Biochemist: The target is an SDR family NAD(P)-dependent oxidoreductase from Pseudomonadota, possibly just one domain of it.

Its sequence is: MVIATGMLSGPTGAPEKRLADLNAAHMAASFTINTIGPALALAHFSQLLPKNEHGVLAVLSAKVGSIGDNRLGGWYSYRASKAALNMLLKTASIEIARTHPKAVLAALHPGTVDSALSAPFRGAQIGRRPTDAARDLLAVLDGLQPQDSGGFWAYDGKRLPW

The starting minibinder, 73 residues long, is: SKSRVIVILQQESGPDEDGTLRFRLIVRQNPDDPAKREFRLPDGTLLSVETEEDEFEVTIDVTTNKATVEKLS

Modelled complex:
């Protein structure tokens, strides 16, 4: 099961370790996969939200996409592409609130999960099971109210900085 | 209380060679009031939500902005 949205490593390269490792092809691929794809999906499926009832739409982001929480650096394309997704979600939440006053849009950090996205790194065996990750995320979403719309949340219920 | 509809978008894989992205769409309804609901997508496809939790395979072509939906059992 893939829980994370997109590409950390791919045919265009590994995650950048230094500023000098930036390369336009890997950056473009990262944004296409991690930002544009999820944003188009968000636009298509926002139509599922009920207009006058409580409804929640969530996209999977990543904690490393938080600008406010970034202390380690590195992974330029992955961090930037997830931060861009967070901005798109926030912007969509502002628009949707005008027509769907009970709707909640949320960006979620699923934690480290055993999946194809994490498998290239030695952390894959220490990640959470996909079924445990899904249960945790659903519990967070069940607790969100309309005033929480446009927030960034971790699987453990903590609100993350943008 | 519980949401009437929760929509979760999960990307299943990176793009194939033609730029198509795949997502898992999970629609969960309140189990105390599971209504059948139909949604018409812009391409005319009907998306039927009939149970407490329905899952769909979604493909999106990022160059054309076309989406397709297939219900998973």
């Amino acid at each position: 099961m893939v829980i994370a949205t997109g590409m950390l490593s791919g045919p265009t390269g590994a995650p950048e370790k230094r500023l000098a490792d930036l390369n336009a092809a890997h950056m473009a691929a990262s944004f296409t996969i991690n930002t544009i794809g999820p944003a188009l999906a968000l636009a298509h499926f926002s139509q599922l939200l009920p207009k006058n009832e409580h409804g929640v739409l969530a996209v999977l982001s990543a904690k490393v996409g938080s600008i406010g929480d970034n202390r380690l650096g590195g992974w330029y394309s992955y961090r930037a592409s997830k931060a861009a997704l967070n901005m798109l979600l926030k912007t969509a939440s502002i628009e949707i609130a005008r027509t769907h006053p009970k709707a909640v849009l949320a960006a979620l950090h699923p934690g480290t999960v055993d999946s194809a996205l994490s498998a290239p790194f030695r952390g894959a065996q220490i990640g959470r099971r996909p079924t445990d990750a899904a249960r945790d995320l659903l519990a967070v979403l069940d607790g969100l109210q309309p005033q929480d719309s446009g927030g960034f949340w971790a699987y453990d219920g903590k609100r993350l900085p943008w | 209380s519980k949401s009437r509809v929760i929509v979760i978008l999960q990307q299943e894989s990176g793009p194939d060679e033609d730029g198509t992205l795949r997502f898992r769409l999970i629609v969960r309804q309140n189990p105390d009031d599971p209504a059948k609901r139909e949604f018409r997508l812009p391409d005319g496809t009907l998306l039927s939500v009939e149970t407490e939790e329905d899952e769909f395979e979604v493909t999106i072509d990022v160059t054309t902005n076309k989406a397709t939906v297939e219900k998973l059992s």

What is the site like?

Structural biologist: It combines a target strand, including V56 and A58, that pairs with the binder's first strand, and a largely hydrophobic helical surface running from I33 to L48. Another helix contributes L141 and D142. Every structure and every effect on binding here comes from computation, not experiment.

Biochemist: Suppose the first step introduces S3N and I8S into the binder. What happens to binding?

Structural biologist: Predicted binding decreases. Position 3 moves its hydrogen bond from target H54 to E53. Binder I8 rests against target L138 and L141, whereas serine only grazes V2, and the pose shifts. Lost hydrophobic packing is a plausible cause, though the replacements aren't separated. The starting design remains the template, meaning the best design so far, on which each step builds.

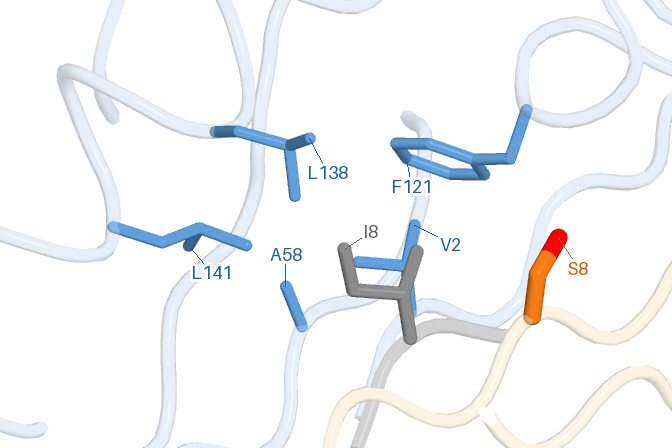
I8S is shown near target V2, L138 and L141, with the old side chain gray, the new one orange and target residues blue. Each close-up shows one of several predicted models, with close polar atoms joined by dashes; only those that persist from model to model count as bonds in the text.

Biochemist: Does Q10F with V58A impair binding?

Structural biologist: No, modelled binding is left about intact. Binder position 10 still meets target L60, and alanine at 58 still reaches target F45, which may explain the tolerance. The template stays.

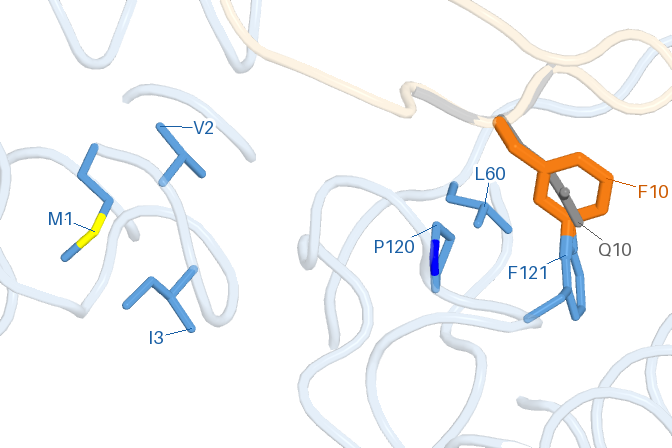
Q10F is shown with target L60, P120 and F121.

Biochemist: Could L25K boost binding?

Structural biologist: No, it is predicted to reduce binding sharply. Binder L25 lies against target F45 and L48, and with lysine no reliable pose emerges. Burying a charge between those nonpolar side chains is probably too costly.

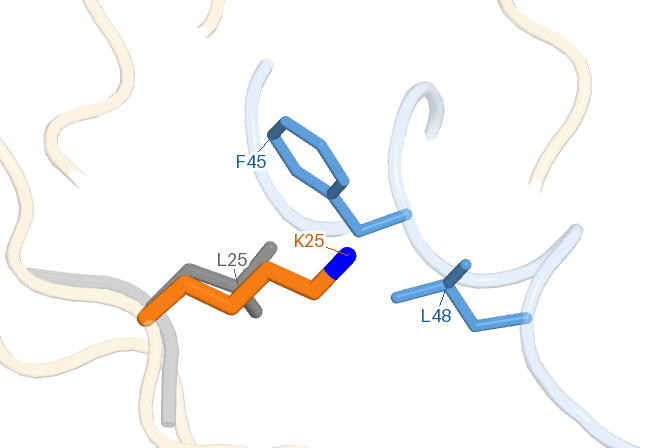
L25K is overlaid on the earlier design's pose beside target F45 and L48.

Biochemist: Does the variant with Q11V and E12F gain or lose affinity?

Structural biologist: Neither; computed affinity is roughly conserved. Binder position 11 trades target T5 for P38, while neither side chain at 12 finds a lasting partner. The pair isn't kept.

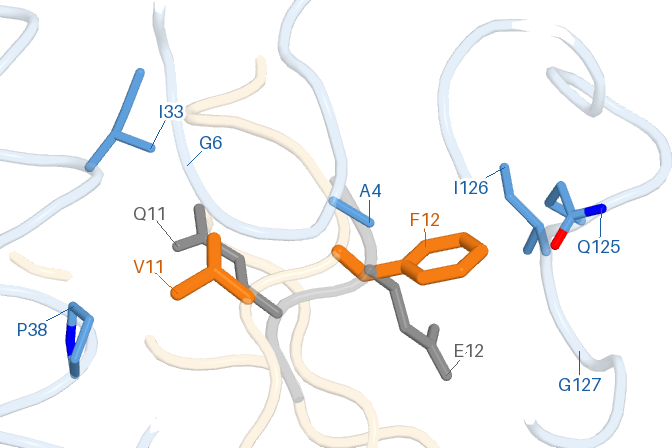
Q11V and E12F appear with target A4, I33 and P38.

Biochemist: What does R28H do to affinity?

Structural biologist: Reduces it, in the prediction. R28, on the binder's second strand, forms a salt bridge with target D142. Histidine makes no stable contact, presumably because it is shorter and mostly uncharged.

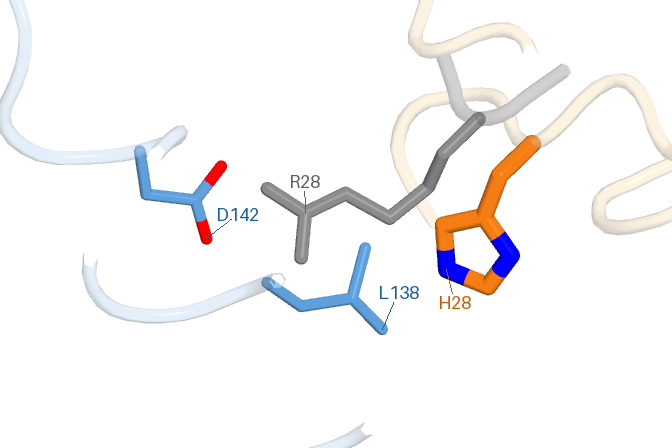
R28H is drawn with target L138 and D142.

Biochemist: How's binding affected by N65F?

Structural biologist: Positively, as modelled. N65, on the binder's sixth strand, touches target L40 and hydrogen-bonds to H44. Phenylalanine gives up those bonds but covers target I36 as well as L40, suggesting that this helical patch rewards nonpolar surface. Elsewhere, binder I8 picks up target F121, and binder Q10 picks up target A119. N65F joins the template.

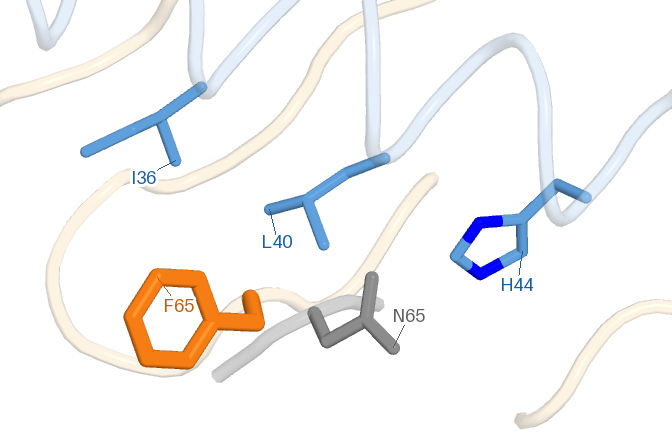
N65F is shown beside target I36, L40 and H44.

Biochemist: If the next step introduces R24V, what happens to binding?

Structural biologist: Computed binding decreases. Binder R24 only brushes target F121, R122 and G123, and valine has no regular partner, so local contacts explain little. The effect may be indirect: binder L25 loses target L48, and the binder's E53 loses target I126 and G127.

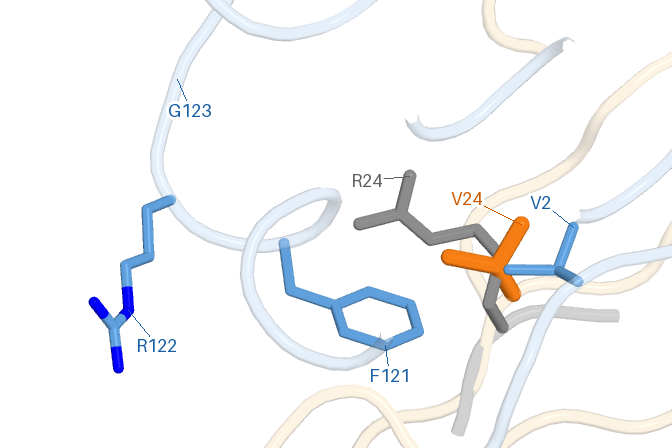
R24V appears with target F121, R122 and G123.

Biochemist: Does Q10F with V58D impair binding?

Structural biologist: Yes, predicted binding is severely impaired, and the binder can't be placed with confidence. I suspect the aspartate, which puts a charge where binder V58 meets target F45; Q10F was tolerated alongside V58A. However, Q10 in this template also touches target A119 and hydrogen-bonds to the F121 backbone, so replacing it may now cost more.

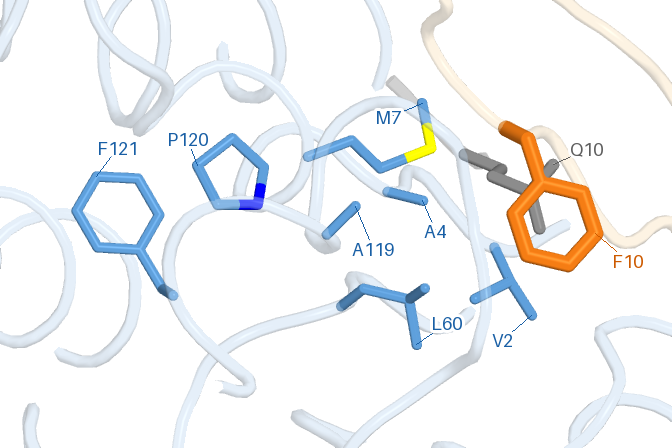
Q10F is drawn with target L60, A119 and F121.

Biochemist: Could Q10E strengthen binding?

Structural biologist: No, it is expected to weaken it. The binder's glutamine lies against target L60, A119 and F121, while glutamate instead touches and hydrogen-bonds to S118. A charged group may suit the former, nonpolar surroundings poorly. Binder R24 also ends up near target R122, a possible repulsion.

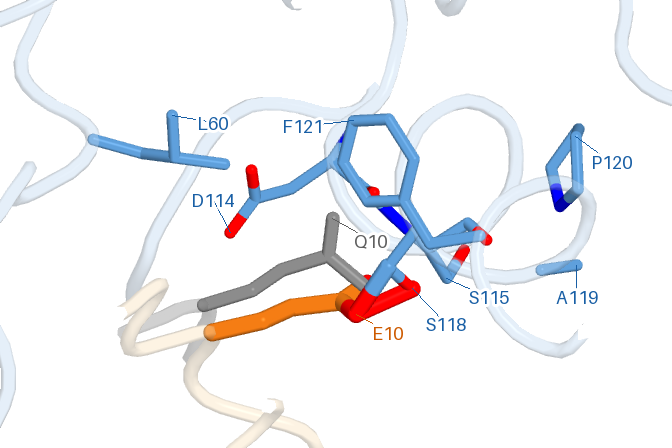
Q10E is shown with target L60, S118, A119 and F121.

Biochemist: Does L9M gain or lose affinity against the template?

Structural biologist: It loses predicted affinity. Methionine keeps leucine's contact with target A41 and its backbone bonds to A58 and L60, and even adds L42 and V59. The cost may lie elsewhere, since binder Q10 loses target A119 and its bond to F121, and binder L25 loses target L48.

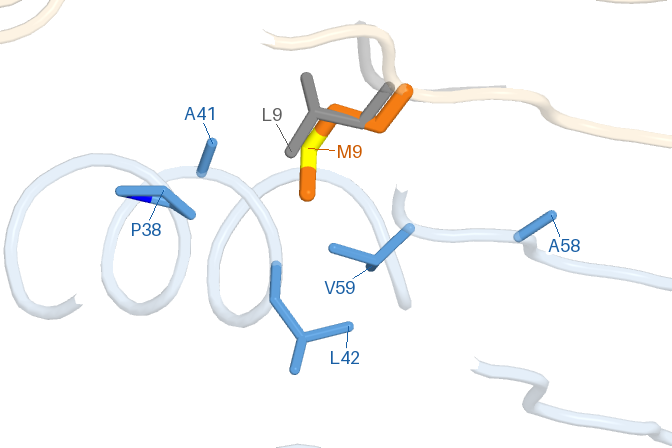
L9M appears among target A41, L42, A58 and V59.

Biochemist: What do V7I and I8H together do to affinity?

Structural biologist: They lower it, as computed. Binder position 7 keeps its strand pairing and adds target L49 to L48 and L57. Histidine at 8, though, meets target L60 in place of F121 and L141. As with I8S, a more polar residue there may be the problem, but neither step isolates it.

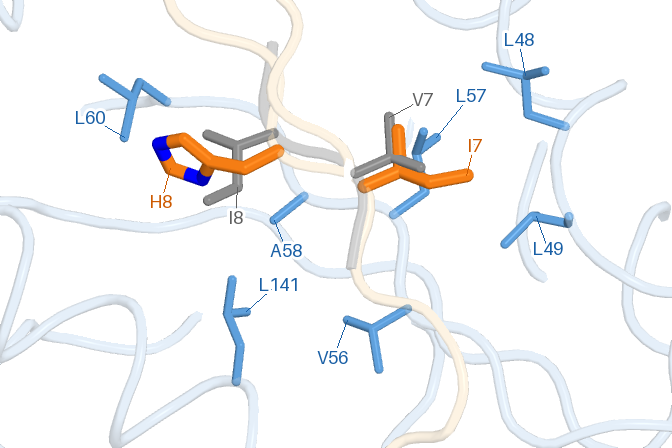
V7I and I8H are shown with target L48, L49, L57, L60 and L141.

Biochemist: How's binding affected by V5N with V62N?

Structural biologist: Very negatively, in the prediction, with no dependable pose. Binder V5 sits against target P50 and pairs with the V56 backbone, while binder V62 hardly reaches target T32. That points toward V5N, since asparagine is polar and less suited to strands, although either could contribute.

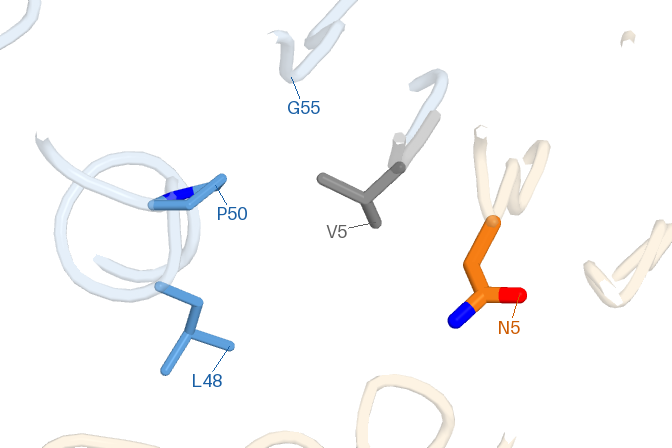
V5N is drawn near target L48, P50 and G55.

Biochemist: Suppose I6V and I60K go in together. What happens?

Structural biologist: Modelled binding drops steeply, and no convincing complex forms. Binder I6 contacts target L141, and binder I60 contacts target A41. Driving a lysine against the hydrophobic helix seems more disruptive than trimming isoleucine to valine, but that is an inference.

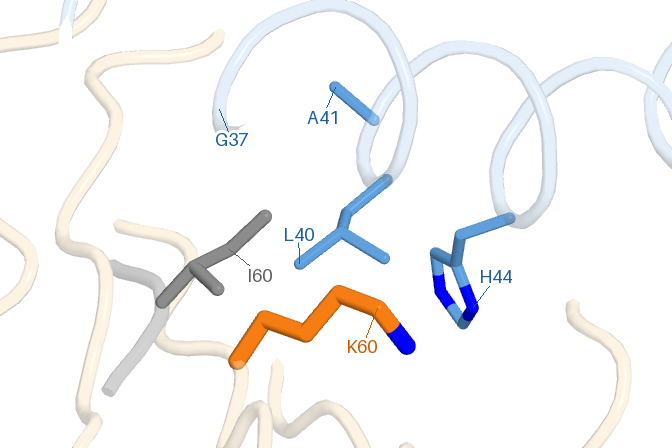
I60K appears beside target L40, A41 and H44.

Biochemist: Does F23Y impair binding?

Structural biologist: Yes, predicted binding is impaired. F23, on the binder's second strand, lies over target G37 and P38; tyrosine retains only G37. Glycine lets a ring approach the helix closely, perhaps leaving little room for an added hydroxyl.

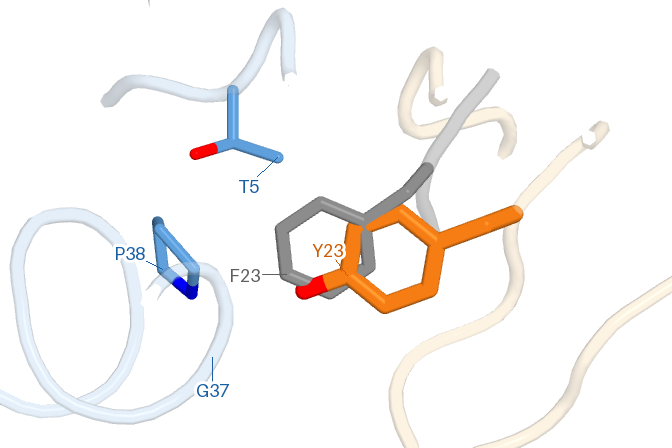
F23Y is shown with target T5, G37 and P38.

Biochemist: Could L9A with Q11P boost binding?

Structural biologist: Yes, it is predicted to. In this binder loop, alanine gives up leucine's contact with target A41 and its backbone bonds to A58 and L60, merely skimming the surface. Proline rests on target I33, whose backbone the glutamine had hydrogen-bonded. The pose shifts, and binder K2 gains target V56 and a bond to the L144 backbone. A smaller residue and a stiffer loop may allow a better overall fit, though neither can take sole credit. Both enter the template.

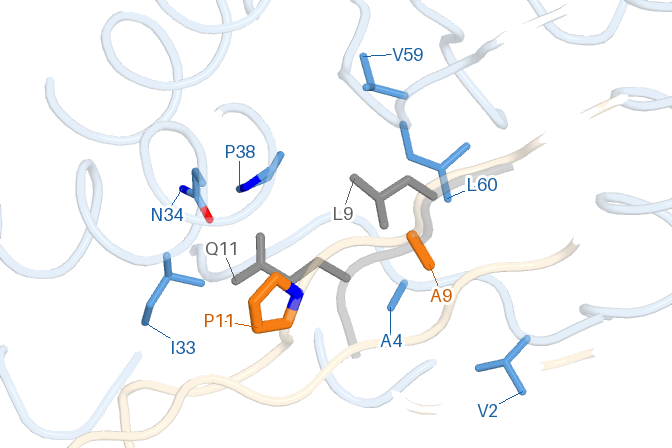
L9A and Q11P are drawn with target V2, A4, I33 and L60.

Biochemist: Does the variant with P11I and F65T gain or lose affinity?

Structural biologist: It loses a great deal of computed affinity. Binder position 11 moves from target I33 to P38. Threonine at 65 keeps the backbone bond to target H44 that phenylalanine makes in this template, but loses L40, and the pose shifts. Losing proline's rigidity, the aromatic ring or both could explain it.

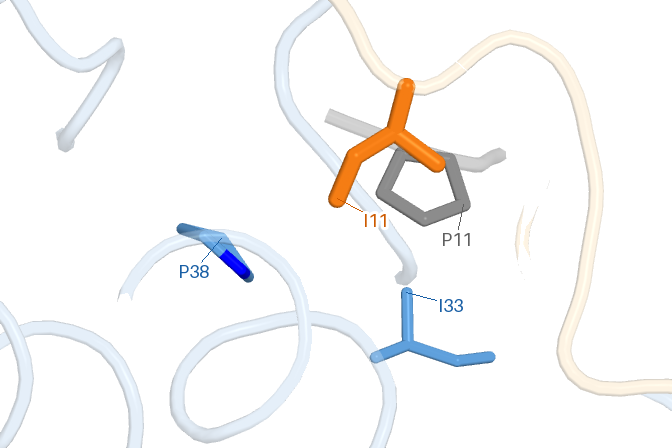
P11I is shown near target I33 and P38.

Biochemist: What does P42L do to affinity?

Structural biologist: Raises it, as modelled. Proline in this binder loop touches only target H44. Leucine spreads across target A43, H44 and Q47 and adds a backbone hydrogen bond to H44, which binder L41 and D43 now touch too. A longer side chain and a freer backbone probably help the loop settle onto the helix. P42L is carried forward.

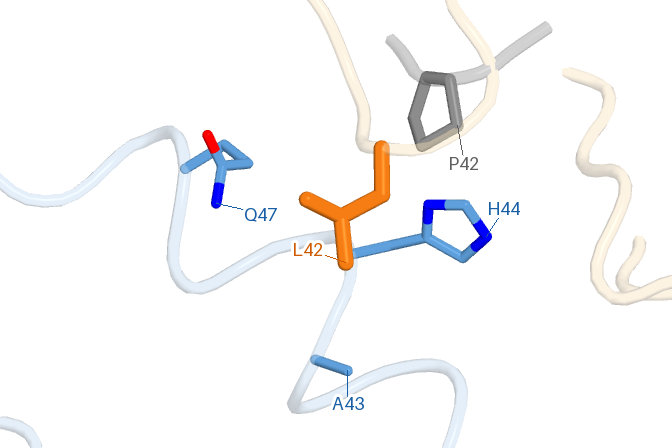
P42L appears with target A43, H44 and Q47.

Biochemist: How's binding affected by A9V with L41S?

Structural biologist: Negatively, by a large predicted margin. Valine at 9 makes fuller contact with target L60. But L41, on the binder's third strand, covers target H44 and F45, whereas serine scarcely reaches H44. Binder R28 also loses its salt bridge. Losing the leucine is a likely cause, though extra bulk at 9 may matter too.

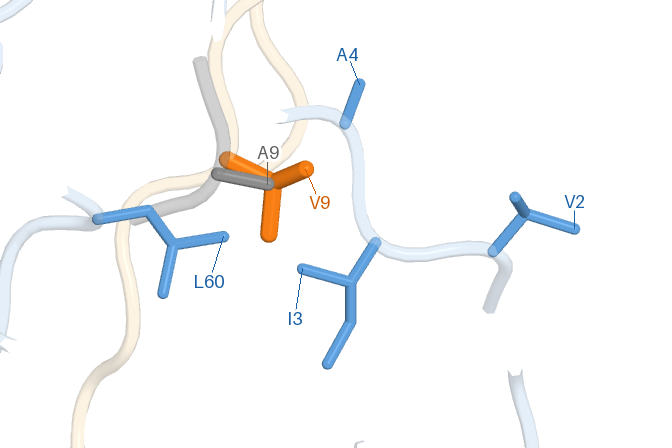
A9V is drawn beside target V2, A4 and L60.

Biochemist: If L47Y is introduced, what happens to binding?

Structural biologist: Predicted binding decreases greatly. L47, on the binder's fourth strand, touches target F45, while tyrosine holds no consistent contact. Binder I8 also loses F45, and binder L21 loses target I33, so the larger ring may unsettle the surrounding packing. The template is unchanged.

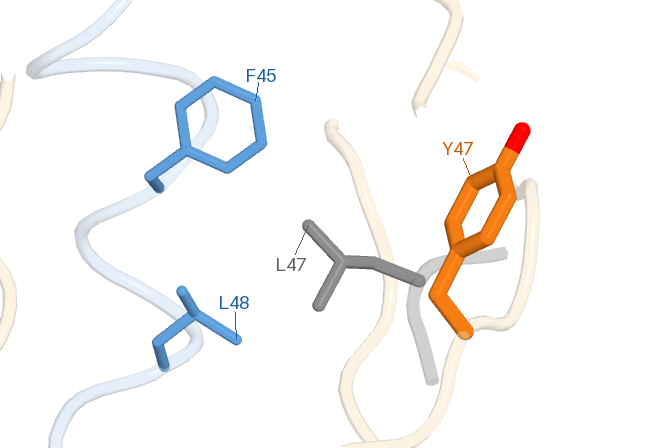
L47Y is shown with target F45 and L48.

Biochemist: Which design comes out best overall?

Structural biologist: The one carrying L9A, Q11P, P42L and N65F. It is predicted to bind far better than the start, with a confidently modelled interface.

Its sequence is: SKSRVIVIAQPESGPDEDGTLRFRLIVRQNPDDPAKREFRLLDGTLLSVETEEDEFEVTIDVTTFKATVEKLS

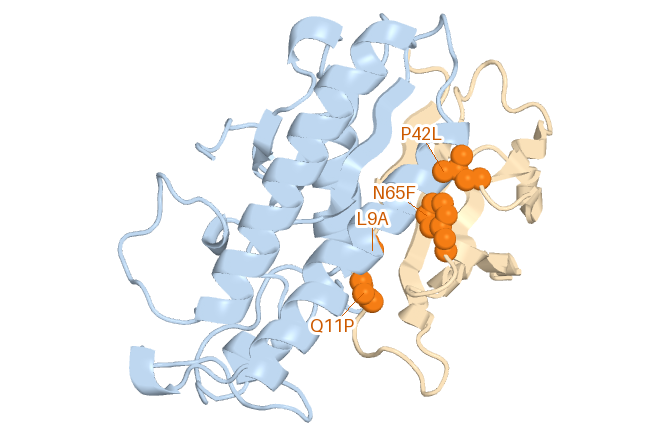
The whole final complex shows the target in pale blue and the binder in pale orange, with side chains that differ from the start as orange spheres.

Biochemist: So what does this target want from a binder?

Structural biologist: The predictions favor a paired strand backed by a broad hydrophobic face. Binder S3, R4, I6 and I8 make backbone bonds along target H54 to L60. The register differs from the start, with I6 and I8 taking roughly the places of V7 and L9. In the following loop, alanine at 9 and proline at 11 are favored as a pair, with glutamine between them.

Against the target helix, the predictions favor phenylalanine at binder 23 and 65, leucine at 42, and aliphatic side chains at 25, 41, 47, 58 and 60, most of them gathered around target F45. Arginine at binder 28 supplies the salt bridge to target D142.

They disfavor charged or small polar residues on that hydrophobic face, tyrosine at binder 23 or 47, and glutamate at 10. They also caution against judging a replacement by local contacts alone: L9M adds some and R24V has little to lose, yet both lower predicted binding.